Student: The target is an outer membrane protein from Flavobacteriaceae with a beta-barrel domain.

Target sequence: MKLFTLSSIFLFLSVITLNAQVDRTNFRAGLTGGIVLGDLSEAYSLNLGLEVQQLWGVSREIDLGFSTGFFNAFGEKETISNAGVTIETEFDNFQYIPIAAALRVYPTSGFKLGGDLGYAVGINEGNEGGLYFRPVVGVDINGVTELNVSYASFGRESTFSTALVGILFLF

The starting binder is a helical minibinder of 82 residues: SDDDRRRRDRREFLRRVAELLEMVLEFIRENKDDPEAMRKAMEFLKEVNDAIEASEGILKLLLKLPFFRFLRRFKRIVEENN

Predicted structure:
Amino acid sequence: MKLFTLSSIFLFLSVITLNAQVDRTNFRAGLTGGIVLGDLSEAYSLNLGLEVQQLWGVSREIDLGFSTGFFNAFGEKETISNAGVTIETEFDNFQYIPIAAALRVYPTSGFKLGGDLGYAVGINEGNEGGLYFRPVVGVDINGVTELNVSYASFGRESTFSTALVGILFLF
Amino acid sequence: SDDDRRRRDRREFLRRVAELLEMVLEFIRENKDDPEAMRKAMEFLKEVNDAIEASEGILKLLLKLPFFRFLRRFKRIVEENN
Repeated sequence: MKLFTLSSIFLFLSVITLNAQVDRTNFRAGLTGGIVLGDLSEAYSLNLGLEVQQLWGVSREIDLGFSTGFFNAFGEKETISNAGVTIETEFDNFQYIPIAAALRVYPTSGFKLGGDLGYAVGINEGNEGGLYFRPVVGVDINGVTELNVSYASFGRESTFSTALVGILFLF
Repeated sequence: SDDDRRRRDRREFLRRVAELLEMVLEFIRENKDDPEAMRKAMEFLKEVNDAIEASEGILKLLLKLPFFRFLRRFKRIVEENN
């Protein structure tokens, strides 16, 4: 890793933040839940998470910041008994922590589009984690509550995909 | 690279496992009314399940998924006769 390259990126981001930031800082936290999609939808059904994001206004229509949380997708179980023999198999819960840069654009007041890009840290055994991508659409309700929908995807050999609805509160 | 070859080998292995499970499923369809055949099939499947549970890491997840799908299809076939 080139030390000058990393320092230059940090300085560039610092200058952009200082010069482009409007007087808008927002911290949100809340609950997000939904369903698992794709190949793993048979192994996991419900996905629930806690979400935290810190954003800063970099223009009148753009917020930039960070998003993180903890998510748990519940494993499915199957039991079959025949001819005096019983077989039971169960998926362990699928747990991850996304750590991502967050971008939100406001085409109009109270409506936001954006996404999270970063990395999901797999917590449970066999969870490889991976590059994390999450497009998001949201609306602000009464200035303090965000209702959003999103699609998140990450993985290496096996892709975990999930459709989510969230409710976040401004603090 | 070694990661690419390992993933190709694993994908090939998983494809062969799926083929084997299809053969077992066909055996079950043809012999579902034979109690001794079904007992032998169930004993084999229990050994497969135990081997999957003894596996570790991503391999366990990748093996368990096709086996789980197989068990659901098997359960559907057997329970139609009840």

Where does it sit?

Tutor: Along the target's strand residues E78 to E90, reaching helical D39 and E42 and loop residues F91, E128 and E157. The site mixes acidic and hydrophobic side chains. Every structure and outcome here is computed, and none is measured.

Student: The first design makes R10I, K46V, G57S and F68R. Binder R10 pairs with target E157, K46 touches target V85 and I87, G57 grazes target G126, and F68 lies against target E76 to E78, T89 and F91. Is it predicted to bind less well than the start?

Tutor: Yes, far less well by prediction, with no reliable placement. Losing both a salt bridge and aromatic packing may matter, but the edits cannot be separated.

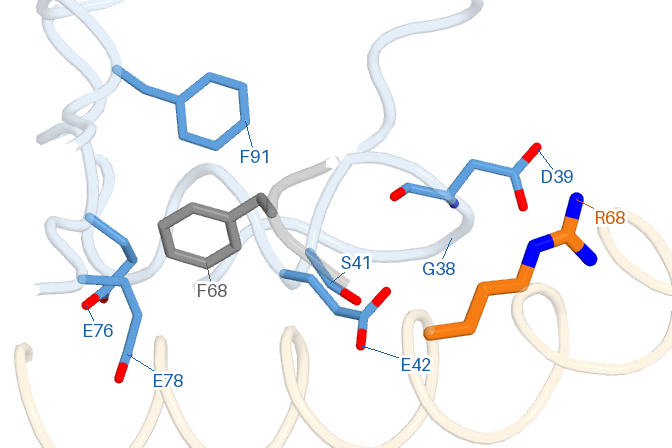
F68R, overlaid on the earlier pose near target E42, E78 and F91, with the old side chain gray, the new orange and target residues blue. Here and below, any dashes link polar atoms that lie close in one sampled model; only those that persist from model to model count as bonds in the text.

Student: Next come I58F, K64E, R69M and K75R in helix 3. The old residues meet the target at E128, E90 and F91, D39 and E42, and E78 to I80, respectively. How does predicted affinity change?

Tutor: It falls sharply. Binder F58 finds no stable partner, M69 loses the salt bridge to target E42, and backbone hydrogen bonds vanish at 64, 69 and 75. Removing positive charge beside acids probably contributes.

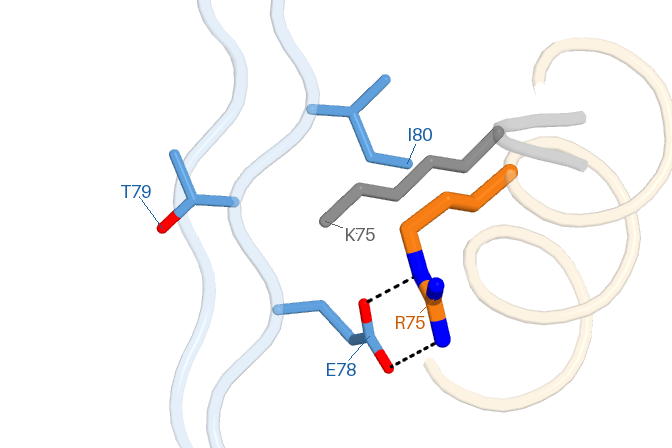
K75R beside target E78, T79 and I80.

Student: Would M42L, G57Y, I58S and R72K help or hurt? Binder M42 rests on target N82, V85 and I87, G57 skims target G126, I58 touches target E128, and R72 pairs with target E78.

Tutor: They are predicted to hurt badly. No dependable pose emerges, so contacts cannot identify the cause.

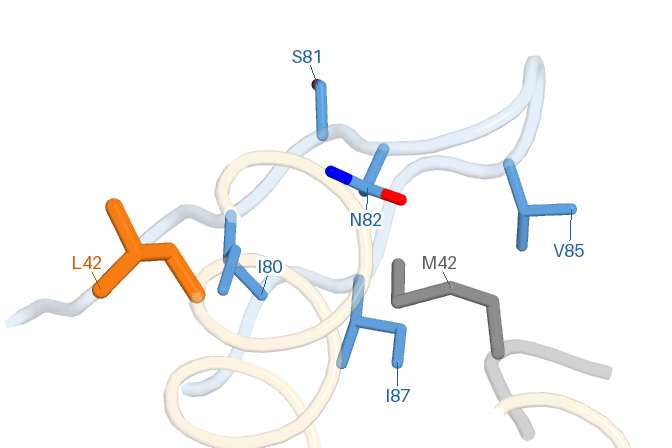
M42L, overlaid on the earlier pose near target N82, V85 and I87.

Student: Are F68V and V78L neutral? Binder F68 spreads over the target around E78 and F91, while binder V78 only brushes target N82.

Tutor: No, they are predicted to be beneficial, and this becomes the current lead. Binder V68 still touches target E78 and F91, and L78 reaches target I80 and N82. Binder R72 gains a hydrogen bond to the target's E42 backbone, while R69 loses its bond to target D39. Perhaps the smaller valine lets the helix settle while leucine adds packing.

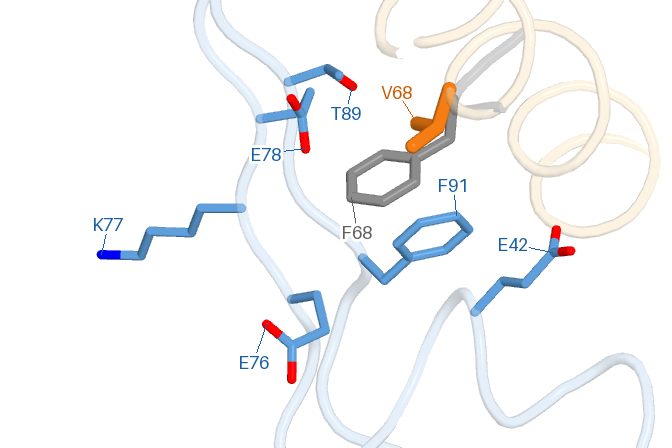
F68V near target E78, T89 and F91.

Student: Would V68K with R72Y be expected to bind less well than the current lead? Binder V68 touches target E78 and F91, and R72 engages target E42 and E78.

Tutor: Yes, much less well in the prediction. Binder K68 keeps only target F91, and Y72 holds nothing consistently. Tyrosine cannot form arginine's salt bridge, a plausible part of the loss.

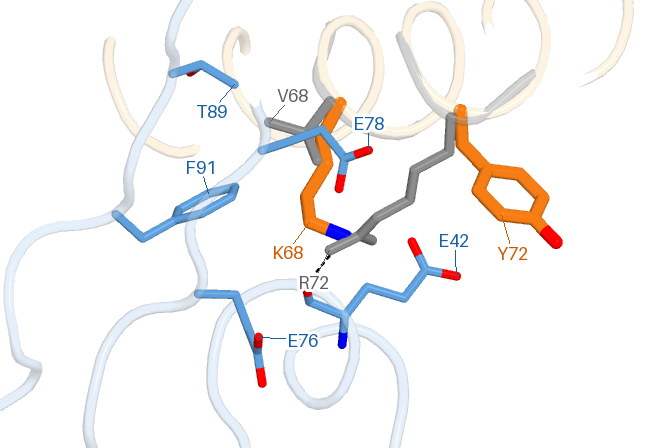
V68K and R72Y near target E42, E78 and F91.

Student: What happens to predicted affinity with E43H and K75N? Binder E43 grazes target V85, and K75 meets target E78, T79 and I80.

Tutor: It falls. Binder H43 settles against target V85, but N75 retains only target I80. Short, neutral asparagine gives up the salt bridge and backbone hydrogen bond, which likely outweighs that gain.

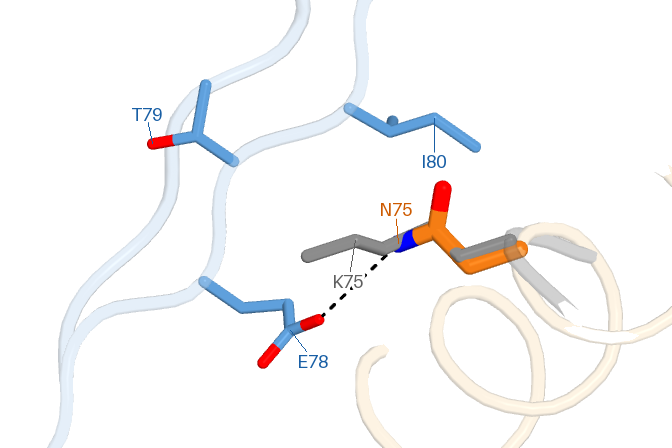
K75N beside target E78, T79 and I80.

Student: Would M38D, R39M, M42H and E53Q in helix 2 help or hurt? Binder M38 and R39 skim target A83, M42 covers the target strands around I80 and I87, and E53 hydrogen-bonds to target T89.

Tutor: The model has them hurting severely, leaving no trustworthy pose. Replacing methionines with polar residues could spoil the hydrophobic packing, though no edit is isolated.

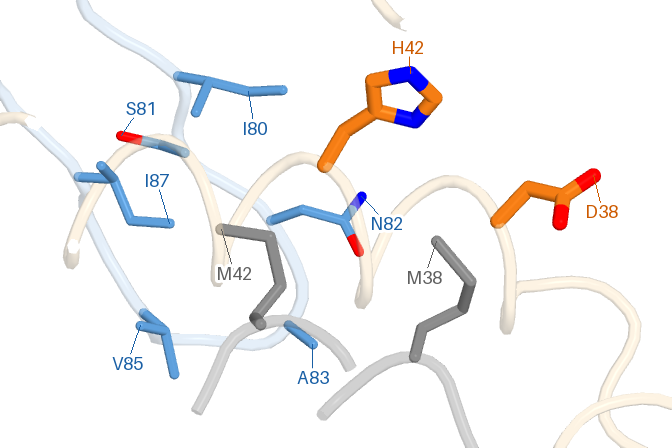
M42H and M38D, overlaid on the earlier pose near target I80, A83 and I87.

Student: Is L62F with R69Y neutral? Binder L62 leans on target E157, and R69 pairs with target E42.

Tutor: No, it is predicted to be strongly detrimental. Binder F62 only grazes target E157 and S158, and Y69 has no lasting contact. Aromatic rings seem poor partners for these acids.

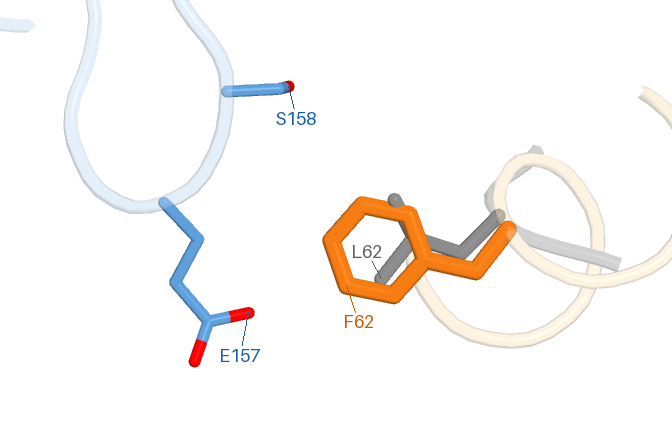
L62F near target E157 and S158.

Student: Is N49G with R72Q predicted to bind less well? Binder N49 touches target I87 and hydrogen-bonds to target T89 and the E88 backbone, while R72 holds target E42 and E78.

Tutor: Yes, far less well as modelled, and its placement is uncertain. Glycine has no side chain for those bonds and can loosen a helix, while glutamine lacks the charge. Either could be responsible.

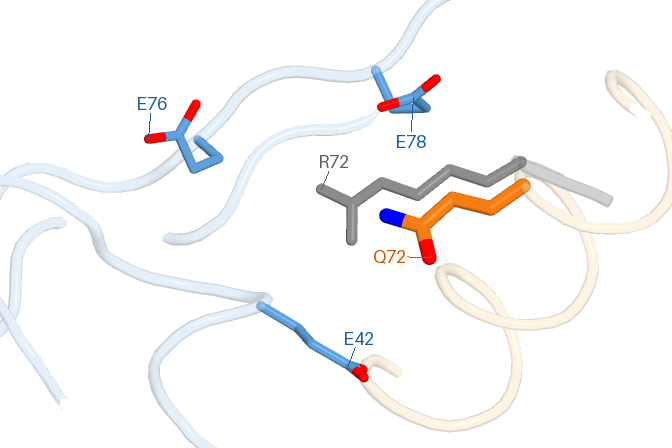
R72Q, overlaid on the earlier pose near target E42, E76 and E78.

Student: How does predicted affinity respond to L45I and F74V? Binder L45 brushes target I87, and F74 rests on target I80.

Tutor: It holds steady, and the current lead stays. Binder I45 now packs against target I87 and V74 keeps target I80, though neighbors lose some packing on both. Position 74 apparently does not need a ring.

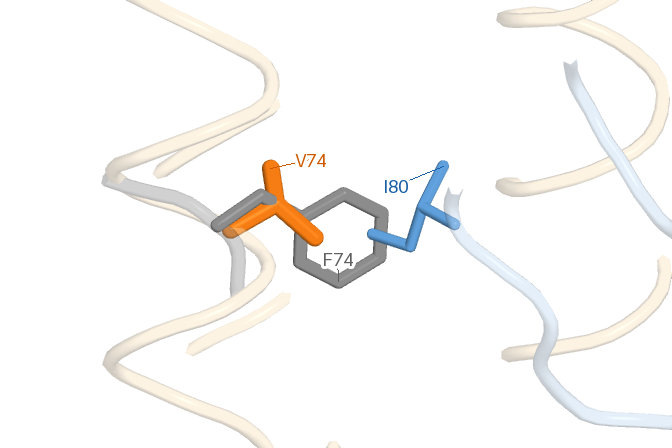
F74V beside target I80.

Student: Would P35E, E56P, L62K and P66V help or hurt? Binder P35 grazes target A83, E56 grazes target E125, L62 touches target E157, and P66 has no regular partner.

Tutor: They help, by prediction, and the current lead now includes them. Binder K62 keeps its packing and adds a salt bridge to target E157. E35 still grazes the target, while P56 and V66 make no stable contact. The new charge pair is a likely reason, though removing helical prolines may also contribute.

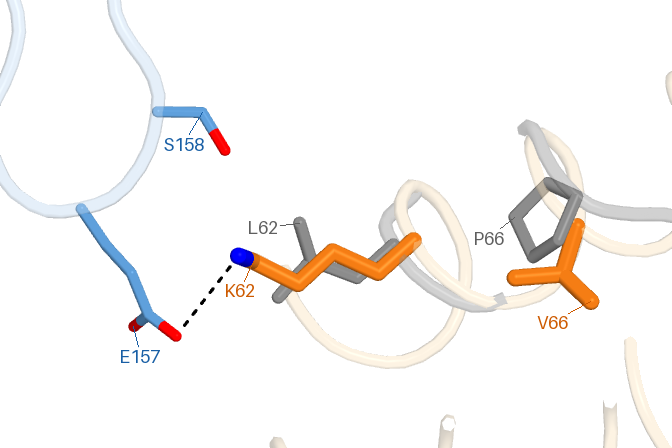
L62K and P66V, with target E157 and S158.

Student: Are R10Y, M42L, L61M and F74I neutral together? Binder R10 pairs with target E157, M42 spans the strands from target I80 to I87, L61 touches target Y44 and F91, and F74 touches target I80.

Tutor: No, they are expected to be detrimental. Binder Y10 loses the salt bridge, L42 no longer reaches target I80 or S81, and M61 only skims its partners, although I74 keeps its contact. These losses probably add up.

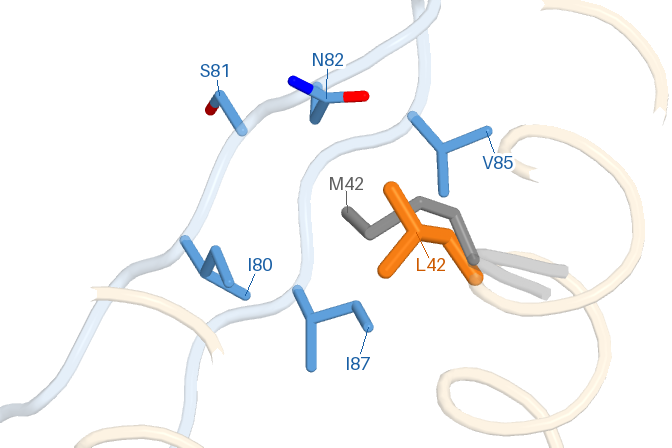
M42L near target I80, S81, N82, V85 and I87.

Student: Would I58M with L65A be expected to bind less well? Binder I58 touches target E128, and L65 lies on target F91.

Tutor: Yes, the predicted loss is large. Binder M58 shifts to target S158, A65 hardly reaches target F91, and K62 loses its salt bridge. Alanine may leave a gap, or the shift at 58 may disturb the pairing with target E157.

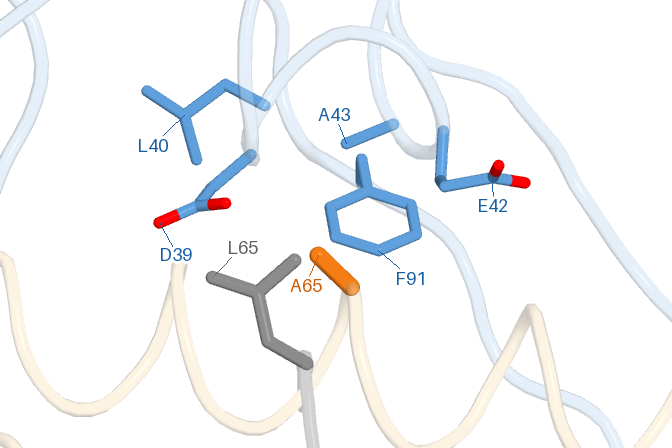
L65A near target L40, E42 and F91.

Student: What do D3E and E47R do to predicted affinity? Neither old residue consistently touches the target.

Tutor: It stays about level. Binder E3 approaches the like-charged target E128 without evident cost, and R47 finds no partner. Both seem peripheral.

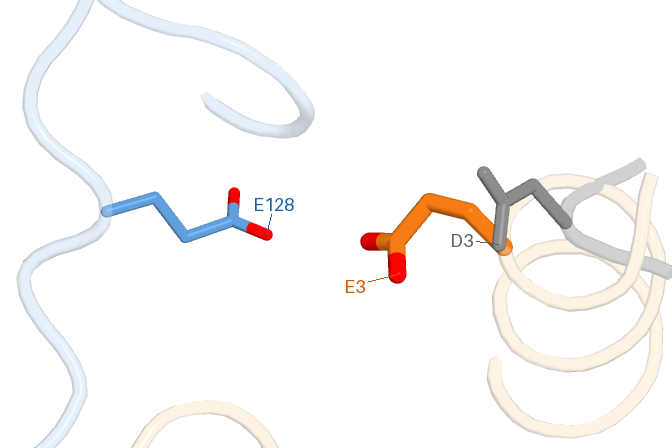
D3E near target E128.

Student: Would D2E and D33G help or hurt? Binder D2, in helix 1, and D33, in a loop, have no stable target contacts.

Tutor: Neither, really, as predicted. The replacements make none either, which probably explains it.

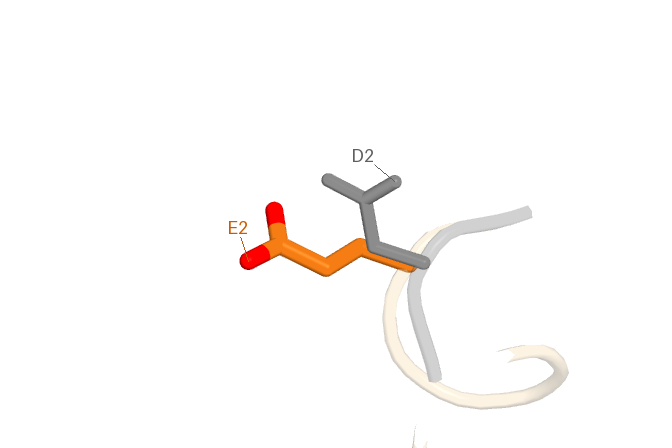
D2E, with no target residue close enough to draw.

Student: Is R7A with K32I neutral? Binder R7 rests against target E157, while K32 sits in a loop without a target partner.

Tutor: Yes, neutral in the prediction. Binder A7 only grazes target E157, and I32 stays unengaged. Perhaps binder R10 and K62 already satisfy that acid.

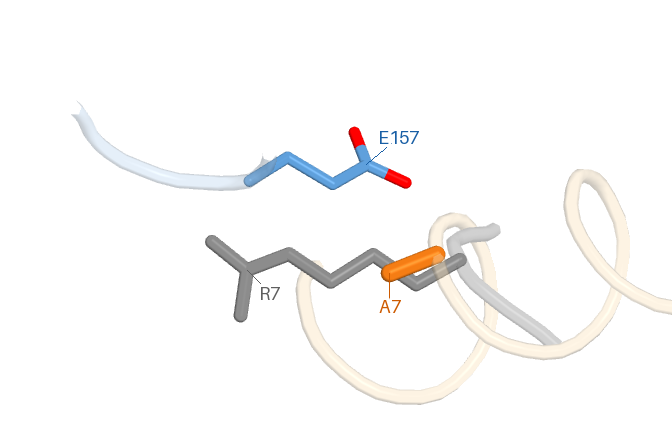
R7A near target E157.

Student: Is E35H with R39K predicted to bind less well? Binder E35 and R39 both skim target A83, and R39 also skims target V85.

Tutor: No, it is expected to bind about as well, so the current lead stands. Binder H35 packs against target A83, and K39 stays marginal. Extra contact at this edge seems to add little.

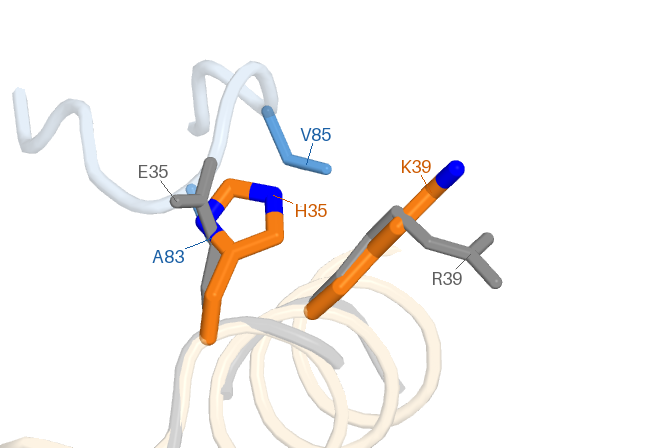
R39K and E35H near target A83 and V85.

Student: How does predicted affinity change with R10Y, K46E, K60D and L65I? Binder R10 pairs with target E157, K46 brushes target V85 to I87, K60 pairs with target D92, and L65 touches target F91.

Tutor: It falls. Salt bridges disappear at binder positions 10, 60 and 62. Binder E46 touches target V85, and I65 adds target A43 while keeping F91, but that packing apparently cannot repay the lost charge pairs.

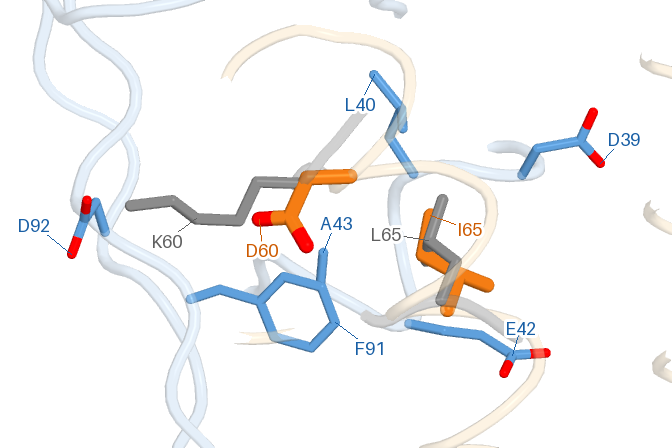
L65I and K60D near target A43, F91 and D92.

Student: Which design is best overall?

Tutor: The one carrying F68V and V78L plus P35E, E56P, L62K and P66V. It is predicted to bind better than the start, with a confidently modelled interface.

Final sequence: SDDDRRRRDRREFLRRVAELLEMVLEFIRENKDDEEAMRKAMEFLKEVNDAIEASPGILKLKLKLVFVRFLRRFKRILEENN

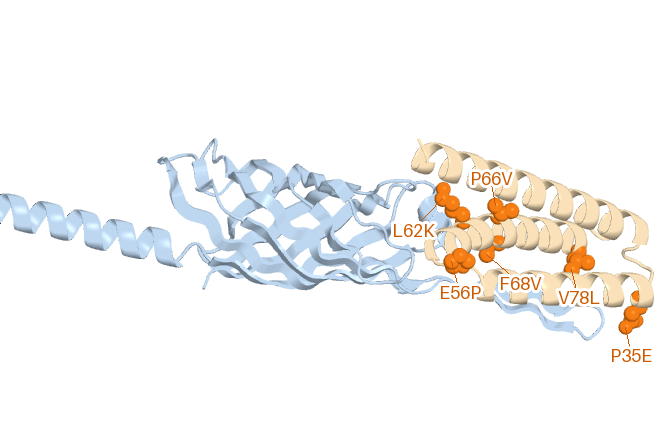
The final complex, with the target pale blue, the binder pale orange and side chains differing from the start as orange spheres.

Student: What does this target want from a binder?

Tutor: The predictions favor positive side chains facing its acids: binder R10 and K62 at target E157, K60 at target D92, R69 at target E42, and R72 and K75 at target E78. Between them, they favor hydrophobic packing: binder M42, F67 and position 74 on the strands bearing target I80 and I87, and L61, L65 and a compact V68 around target F91. Binder N49 and K64 add hydrogen bonds to the target's strand backbone.

They disfavor replacing those paired positive residues with aromatic, neutral or acidic ones, shrinking binder L65 to alanine, or putting a charge at binder position 68. Binder positions 2, 3, 7, 32, 33 and 47 look tolerant. Because edits always come in groups, each single-position preference remains an inference.